The target is small ribosomal subunit protein bS6 from the Microgenomates group.

Target sequence: MRDYELTLVISPDLGSEETKTLLTKIKKIVEEPKGKVTKTNEWGRKDLAYPIAKKQVGYFVLLEINLPEDQPKEIERKLKLEEGILRFLLVKAEKPASAKVKANKGGENVSQVFK

Starting minibinder: DEELKEYILSRPAYRRVIYLLGGPERVREETRRRMYRRNRERLRRLAREAREEGRDPTLEEVLRAMLPN

Predicted complex (target, then binder):
């Protein structure tokens, strides 16, 4: 099991309900091989620097996830099948925000560190 | 000045955001430069802060600097 960051650029043509359905499906794709979504950060609609599939806007979501180390390629394959995902990037997470994270228990945000 | 620019442009987080903002690889260098120019003040501030703290900028920090809306 290892931590990863999954960043998604979702089609702006999806409505709020469709977007929530897609995110739920993505979380199930992560959970299917015994993965876990540990944090969800929805940045929302952002202007793209260059159009993707002729879209000028994307809906950005950043996920922190925990996966078996042999699963990232399979997750990527499944994500490529999703029509609502314009682009994604799955990378190994580096060490969490600070060296002080060792004493930190799950469930606590580091919001005080990143004001 | 040019040192801060080269620092931020070379960070993994910056390159990742440029990838996520789209475009074929052939235009990625142009996009990298254009987005820096559009967000020069915010990116220079981020670069200075990250260097003073001895850390790399995070993807979220770069996104915030480049996509303030």
């Amino acid at each position: 099991m290892r931590d990863y960051e999954l960043t998604l650029v979702i089609s702006p043509d999806l409505g709020s309900e469709e977007t929530k359905t897609l995110l739920t499906k993505i979380k199930k794709i992560v959970e299917e091989p015994k993965g876990k979504v540990t944090k969800t950060n929805e940045w929302g609609r952002k202007d793209l620097a260059y159009p993707i599939a002729k879209k000028q806007v994307g809906y950005f979501v950043l996920l922190e996830i925990n996966l078996p180390e042999d699963q990232p390629k399979e997750i990527e394959r499944k994500l490529k099948l999703e029509e609502g995902i314009l682009r994604f990037l799955l990378v190994k997470a580096e060490k969490p925000a600070s060296a002080k994270v060792k004493a930190n228990k799950g469930g606590e945000n580091v919001s005080q560190v990143f004001k | 000045d040019e040192e801060l620019k080269e620092y931020i442009l070379s960070r993994p987080a910056y390159r990742r955001v440029i990838y996520l903002l789209g475009g074929p690889e052939r235009v990625r260098e142009e996009t990298r430069r254009r987005m820096y120019r559009r967000n020069r003040e915010r990116l220079r501030r981020l670069a200075r802060e990250a260097r003073e703290e001895g850390r790399d900028p995070t993807l979220e920090e770069v996104l915030r600097a480049m996509l303030p809306n």

All structures and binding effects described here are computed predictions, not measurements.

The first candidate is E3->A + I18->V + Y19->R. Of these binder residues, only Y19 in helix 2 engages the target, resting against R87 and L89 and making a backbone hydrogen bond to R87. The modelled complex seems about as tightly bound, so the starting design remains the current lead. The arginine only grazes those residues and nearby backbone bonds rearrange, suggesting that the tyrosine ring is dispensable.

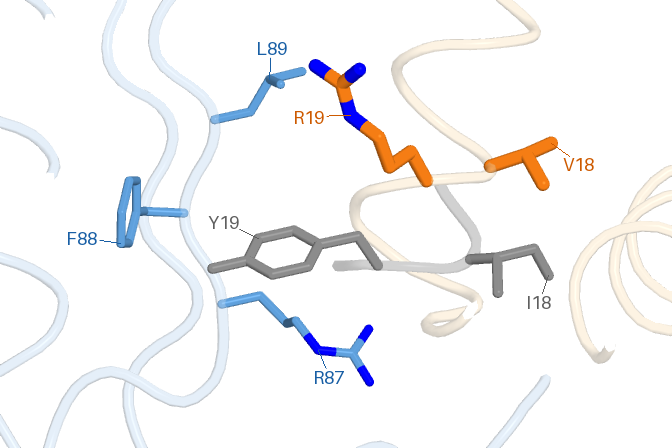
Y19->R and I18->V near target R87, F88 and L89, with old side chains gray, new ones orange and target residues blue. Here and below, any dashes link polar atoms that lie close in one sampled model; the discussion ignores those that don't recur across predictions.

L20->G removes a helix 2 side chain that lies on the target's strand residues T7 and V9. The variant is predicted to be a far worse binder than the current lead. No reliable pose emerges, plausibly because glycine both gives up the nonpolar contact and loosens the helix.

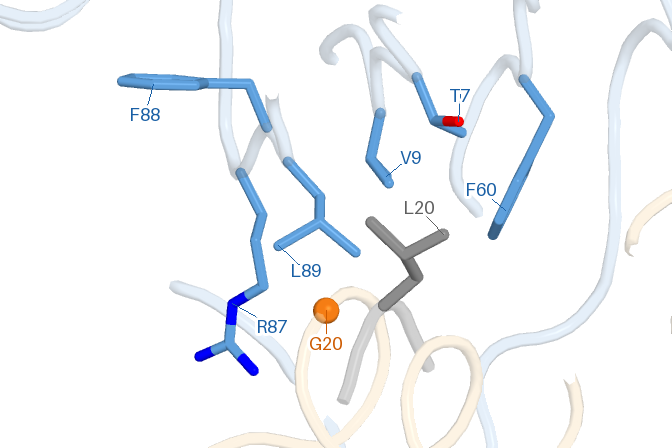
L20->G laid onto the earlier pose, near target T7, V9 and F88.

V27->I enlarges a binder loop residue that touches target Y50. This neither helps nor hurts predicted binding appreciably. Isoleucine meets the same ring, and its extra carbon apparently adds little, so valine stays.

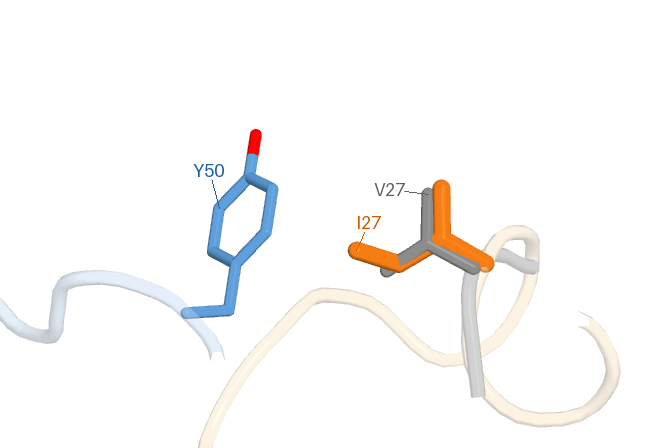
V27->I beside target Y50.

G22 in binder helix 2 only brushes target Y50, I52 and R87. Introduce G22->A and predicted binding improves, making this the current lead. The pose shifts: binder A22 and M35 settle against target Y50, and binder L20 gains a backbone hydrogen bond to target R87, while its neighbor L21 loses those to target A49 and Y50. The methyl group may help both by covering the ring and by steadying the helix.

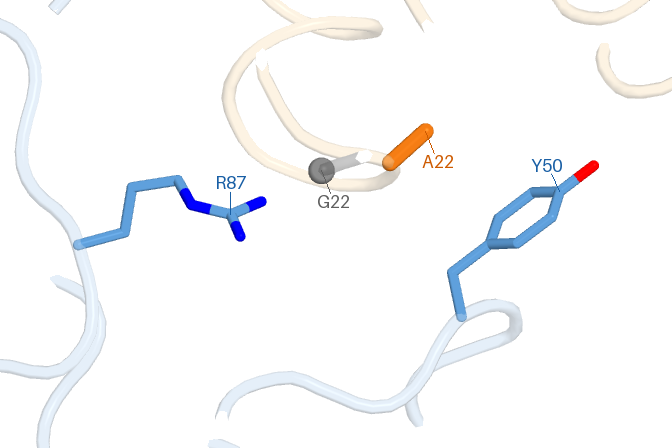
G22->A near target Y50 and R87, with the old binder laid onto the new pose.

L20->E puts a charge where the leucine now contacts target T7, F88 and L89, with its backbone bond to R87. The predicted change in binding is a large decrease. The binder cannot be placed with confidence, probably because burying a carboxylate on this largely nonpolar patch is costly.

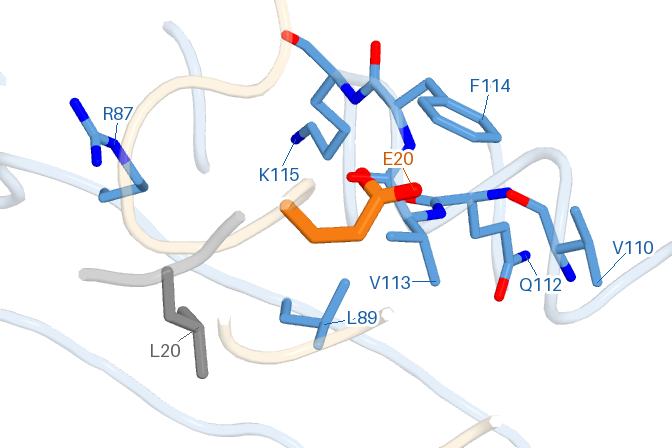
L20->E laid onto the earlier pose, near target R87, L89 and F114.

Next comes Y19->A + E60->R. Binder Y19 leans on target R87, while E60 in helix 4 lies across target W43 and L62, close to the like-charged E64. The modelled complex seems much more tightly bound, and both mutations are carried forward. A19 hardly reaches R87, but R60 keeps the packing and forms salt bridges with target E5 and E64. Turning repulsion into attraction is the likeliest explanation, although neither mutation is tested alone.

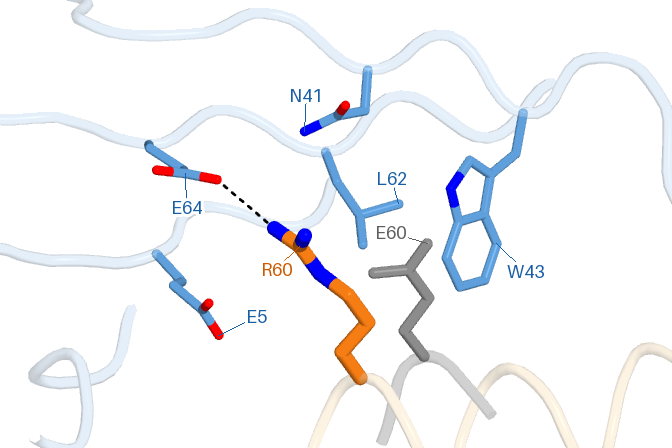
E60->R among target E5, W43, L62 and E64.

G23->R + R64->D changes a binder loop glycine that skims target R87 and a helix 4 arginine lying on target W43. This is predicted to be a far worse binder than the current lead. In a shifted pose, D64 trades W43 for a salt bridge with target K46, and R23 brings positive charge near R87. Either the lost packing or the repulsion could outweigh the new pairing.

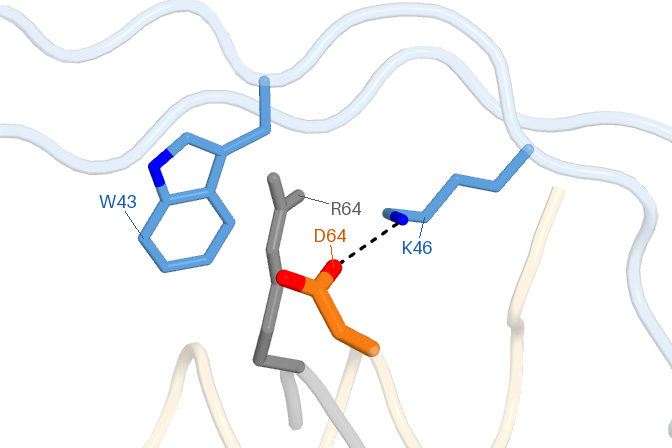
R64->D beside target W43 and K46.

R26->D reverses the charge of a binder loop residue resting on target Y50. The mutation hurts predicted binding. Aspartate makes no lasting contact, and binder M35 loses target A49. The long arginine side chain presumably reaches the ring in a way that a short carboxylate cannot.

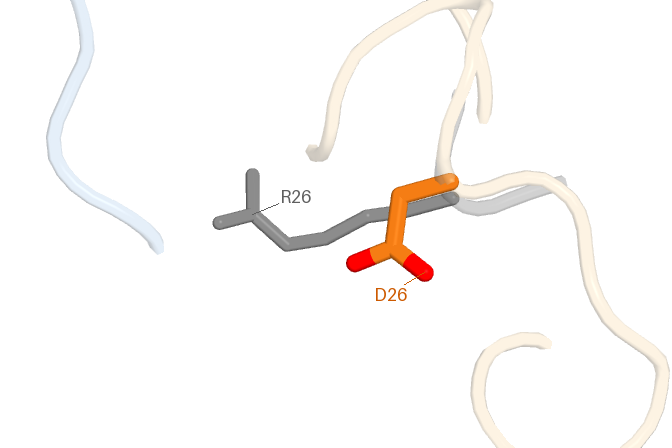
R26->D, with the old binder laid onto the new pose.

Binder T31 in helix 3 also touches target Y50, whereas the loop residue R55 has no regular partner. Introduce T31->M + R55->I and predicted binding declines sharply. M31 reaches target A49 and Y50, and I55 finds target K100, but the pose moves and binder M35 leaves Y50. Methionine may crowd that site, though the pair cannot be separated.

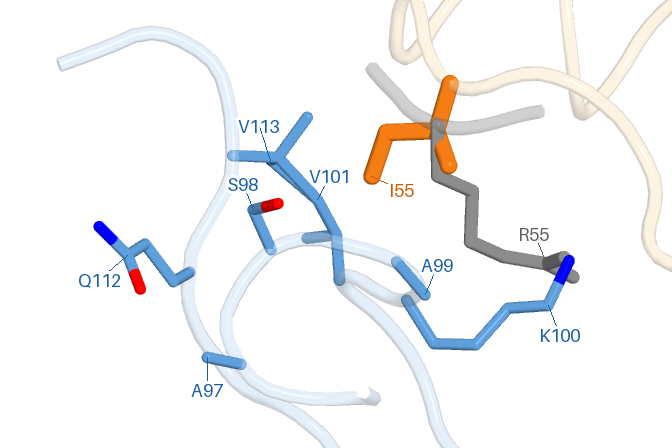
R55->I near target A99, K100 and V101.

G23->L + E52->P alters the binder glycine that skims target R87, along with a helix 3 glutamate off the interface. The computed change in binding is a large decrease. L23 only grazes target P51 and R87, and the proline gains no partner, so the contacts explain little. Proline may disturb the helix, or the loop may need glycine's backbone freedom.

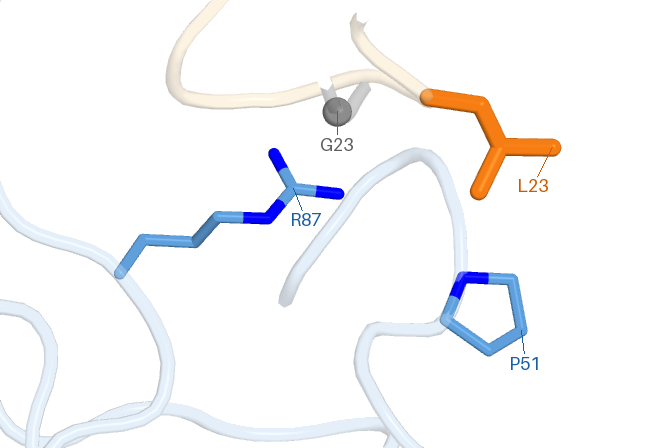
G23->L near target P51 and R87.

I8->L + V17->A + E29->A changes binder helices 1, 2 and 3 at positions with no persistent target contact. The modelled complex seems more tightly bound, and all three mutations enter the current lead. The new residues also stay off the target, while binder R60 gains packing against target E5 and binder L63 loses target L62. Better helix formation or internal fit is conceivable, but the contacts give no clear cause.

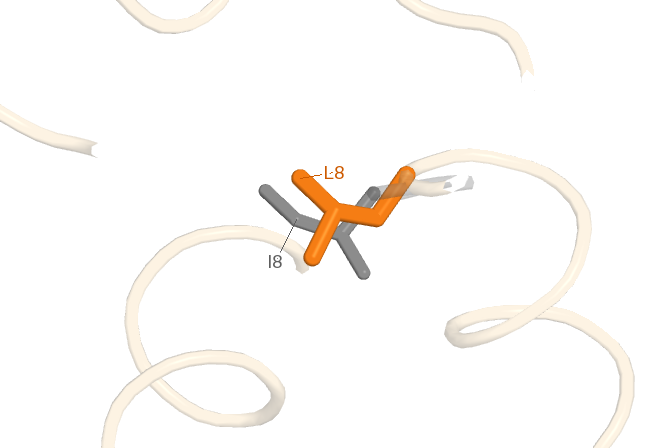
I8->L, with no target residue near enough to draw.

In R60->Q + L67->I + N69->D, the binder's R60 bridges to target E5 and E64, its tail residue L67 lies on target K46 and F60, and its N69 brushes K46. The variant is predicted to bind far worse than the current lead. The tail keeps its contacts and I67 adds target W43, but Q60 retains only target L62. Losing the salt bridges is the most plausible cause.

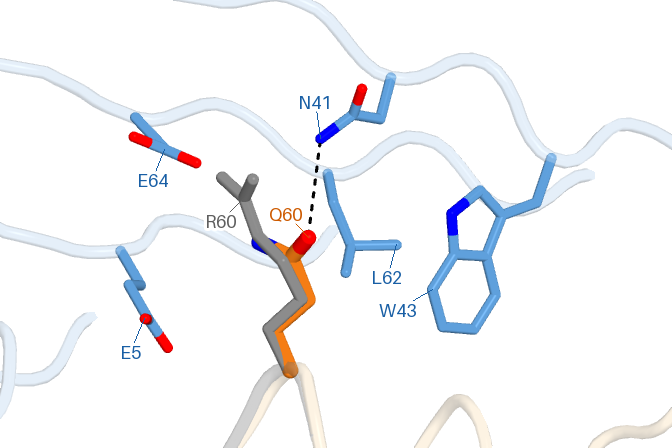
R60->Q near target E5, W43, L62 and E64, with the old binder laid onto the new pose.

E49->R reverses a charge in binder helix 3, away from the interface. It has little effect either way on predicted binding and is not kept. Arginine likewise finds no partner, which probably explains the indifference, although binder R60 loses its packing against target E5.

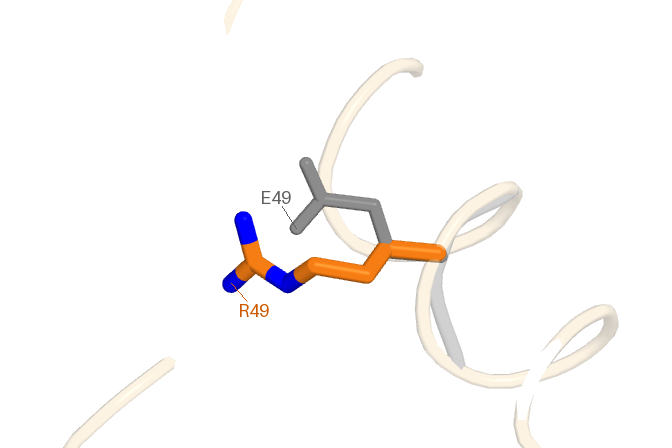
E49->R, with the old binder laid onto the new pose.

Binder L20 now covers target T7, V9, R87 and F88, and its neighbor L21 touches target F60; both make backbone hydrogen bonds to R87. Binder P68 just reaches target K46. Introduce L20->R + L21->I + P68->L and predicted binding falls steeply. No dependable pose remains. Arginine on a nonpolar patch beside target R87 is the chief suspect, given the earlier single mutations of L20.

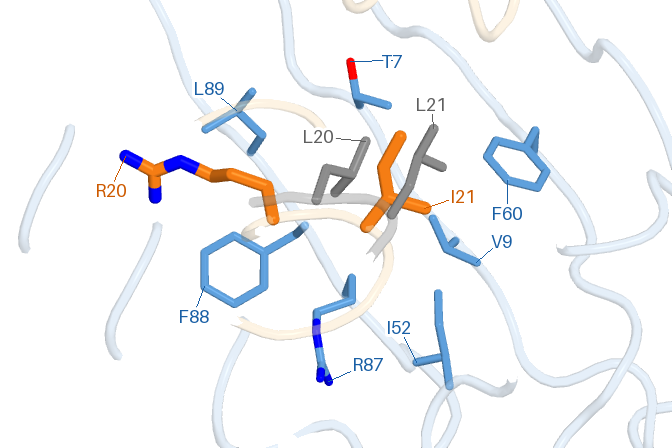
L20->R and L21->I near target T7, V9, F60 and R87.

R26->Y + L67->W places aromatics where the binder touches target Y50 and target K46 and F60, respectively. The predicted change in binding is a large decrease. Both rings keep those contacts and W67 adds target W43, yet binder L20, M35 and L59 lose target V9, Y50 and V91, respectively. The added bulk may compromise the fit elsewhere.

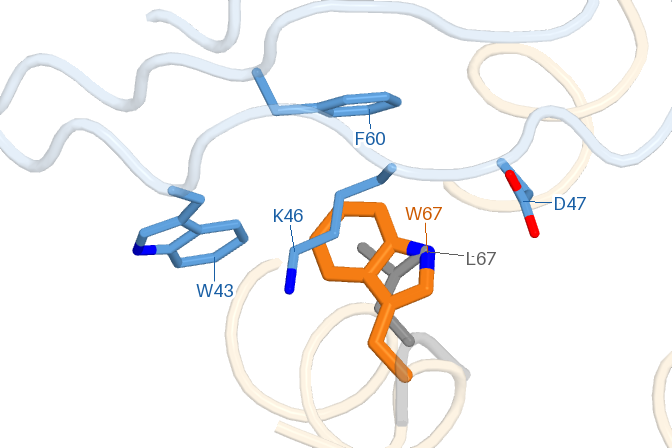
L67->W near target W43, K46 and F60, with the old binder laid onto the new pose.

T31->N + L63->F + R64->E changes one binder contact with target Y50 and two with target W43. The modelled complex seems much more loosely bound. F63 reaches target W43 and F60, but N31 and E64 disengage, the pose shifts, and binder L59 leaves target L89 and V91. The damage probably reflects several losses together.

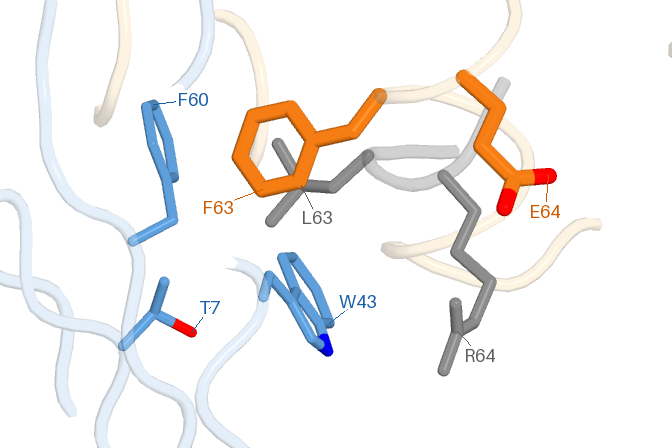
L63->F and R64->E near target T7, W43 and F60.

L20->H + R26->Q replaces the leucine over target T7, V9, R87 and F88 and the arginine on target Y50. This is predicted to be a far worse binder than the current lead. In a shifted pose, histidine keeps the leucine's partners and adds target L89, while glutamine scarcely meets Y50. A polar ring may suit that patch poorly despite touching it, and the diminished Y50 contact may contribute.

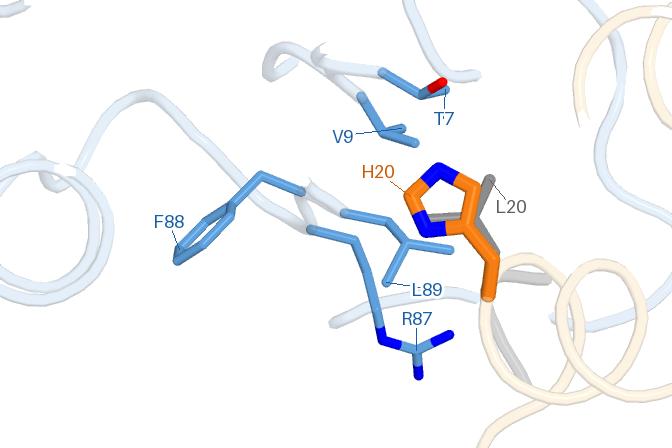
L20->H among target T7, V9, R87, F88 and L89.

L20->F + L21->R + R64->Y changes that same binder leucine, its neighbor on target F60, and the arginine on target W43. The combination badly hurts predicted binding. Without a trustworthy pose there are no contacts to read, though excess bulk at 20 or buried charge at 21 could be responsible.

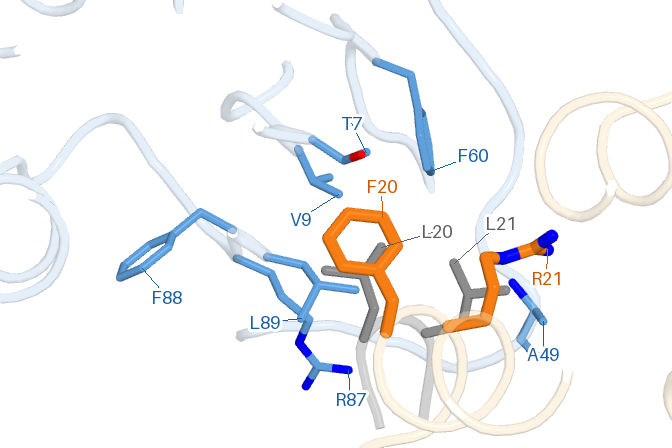
L20->F and L21->R near target T7, V9, F60 and R87.

The best design overall carries I8->L + V17->A + Y19->A + G22->A + E29->A + E60->R. Its interface is confidently modelled, and it is predicted to bind far better than the start.

Final sequence: DEELKEYLLSRPAYRRAIALLAGPERVRAETRRRMYRRNRERLRRLAREAREEGRDPTLREVLRAMLPN

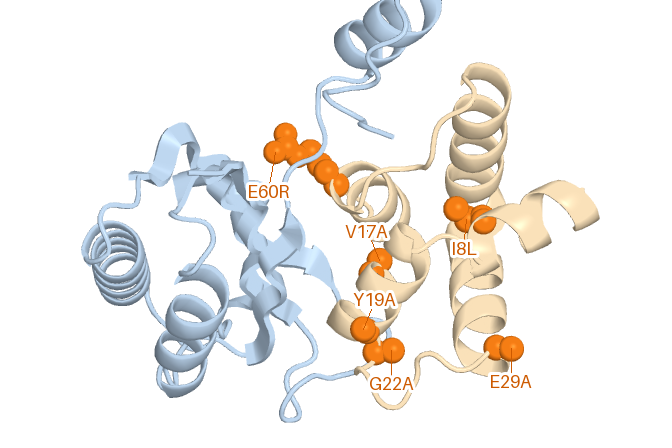
The final complex, with the target pale blue, the binder pale orange and side chains that differ from the start as orange spheres.

The predictions favor a binder that covers the target's strands with aliphatic side chains. Binder L20 is the clearest case, lying on target T7, V9 and F88: every candidate replacing it fares far worse, although only glycine and glutamate are tested alone. Around it, binder L21 and L67 meet target F60, and binder R16 and L59 cover target L89 and V91.

In helix 4, the predictions favor a long, positive side chain at binder position 60 to pair with target E5 and E64, with binder L63 and R64 against target W43. Target Y50 is best served by the binder's small A22 together with R26, T31 and M35. The things to avoid are glycine or charge at binder position 20, aspartate at 26 and, less certainly, acids at 60 or 64, proline in helix 3, and extra bulk at 23, 31 or 67. In these models, a new contact seldom pays when it comes at the expense of established packing.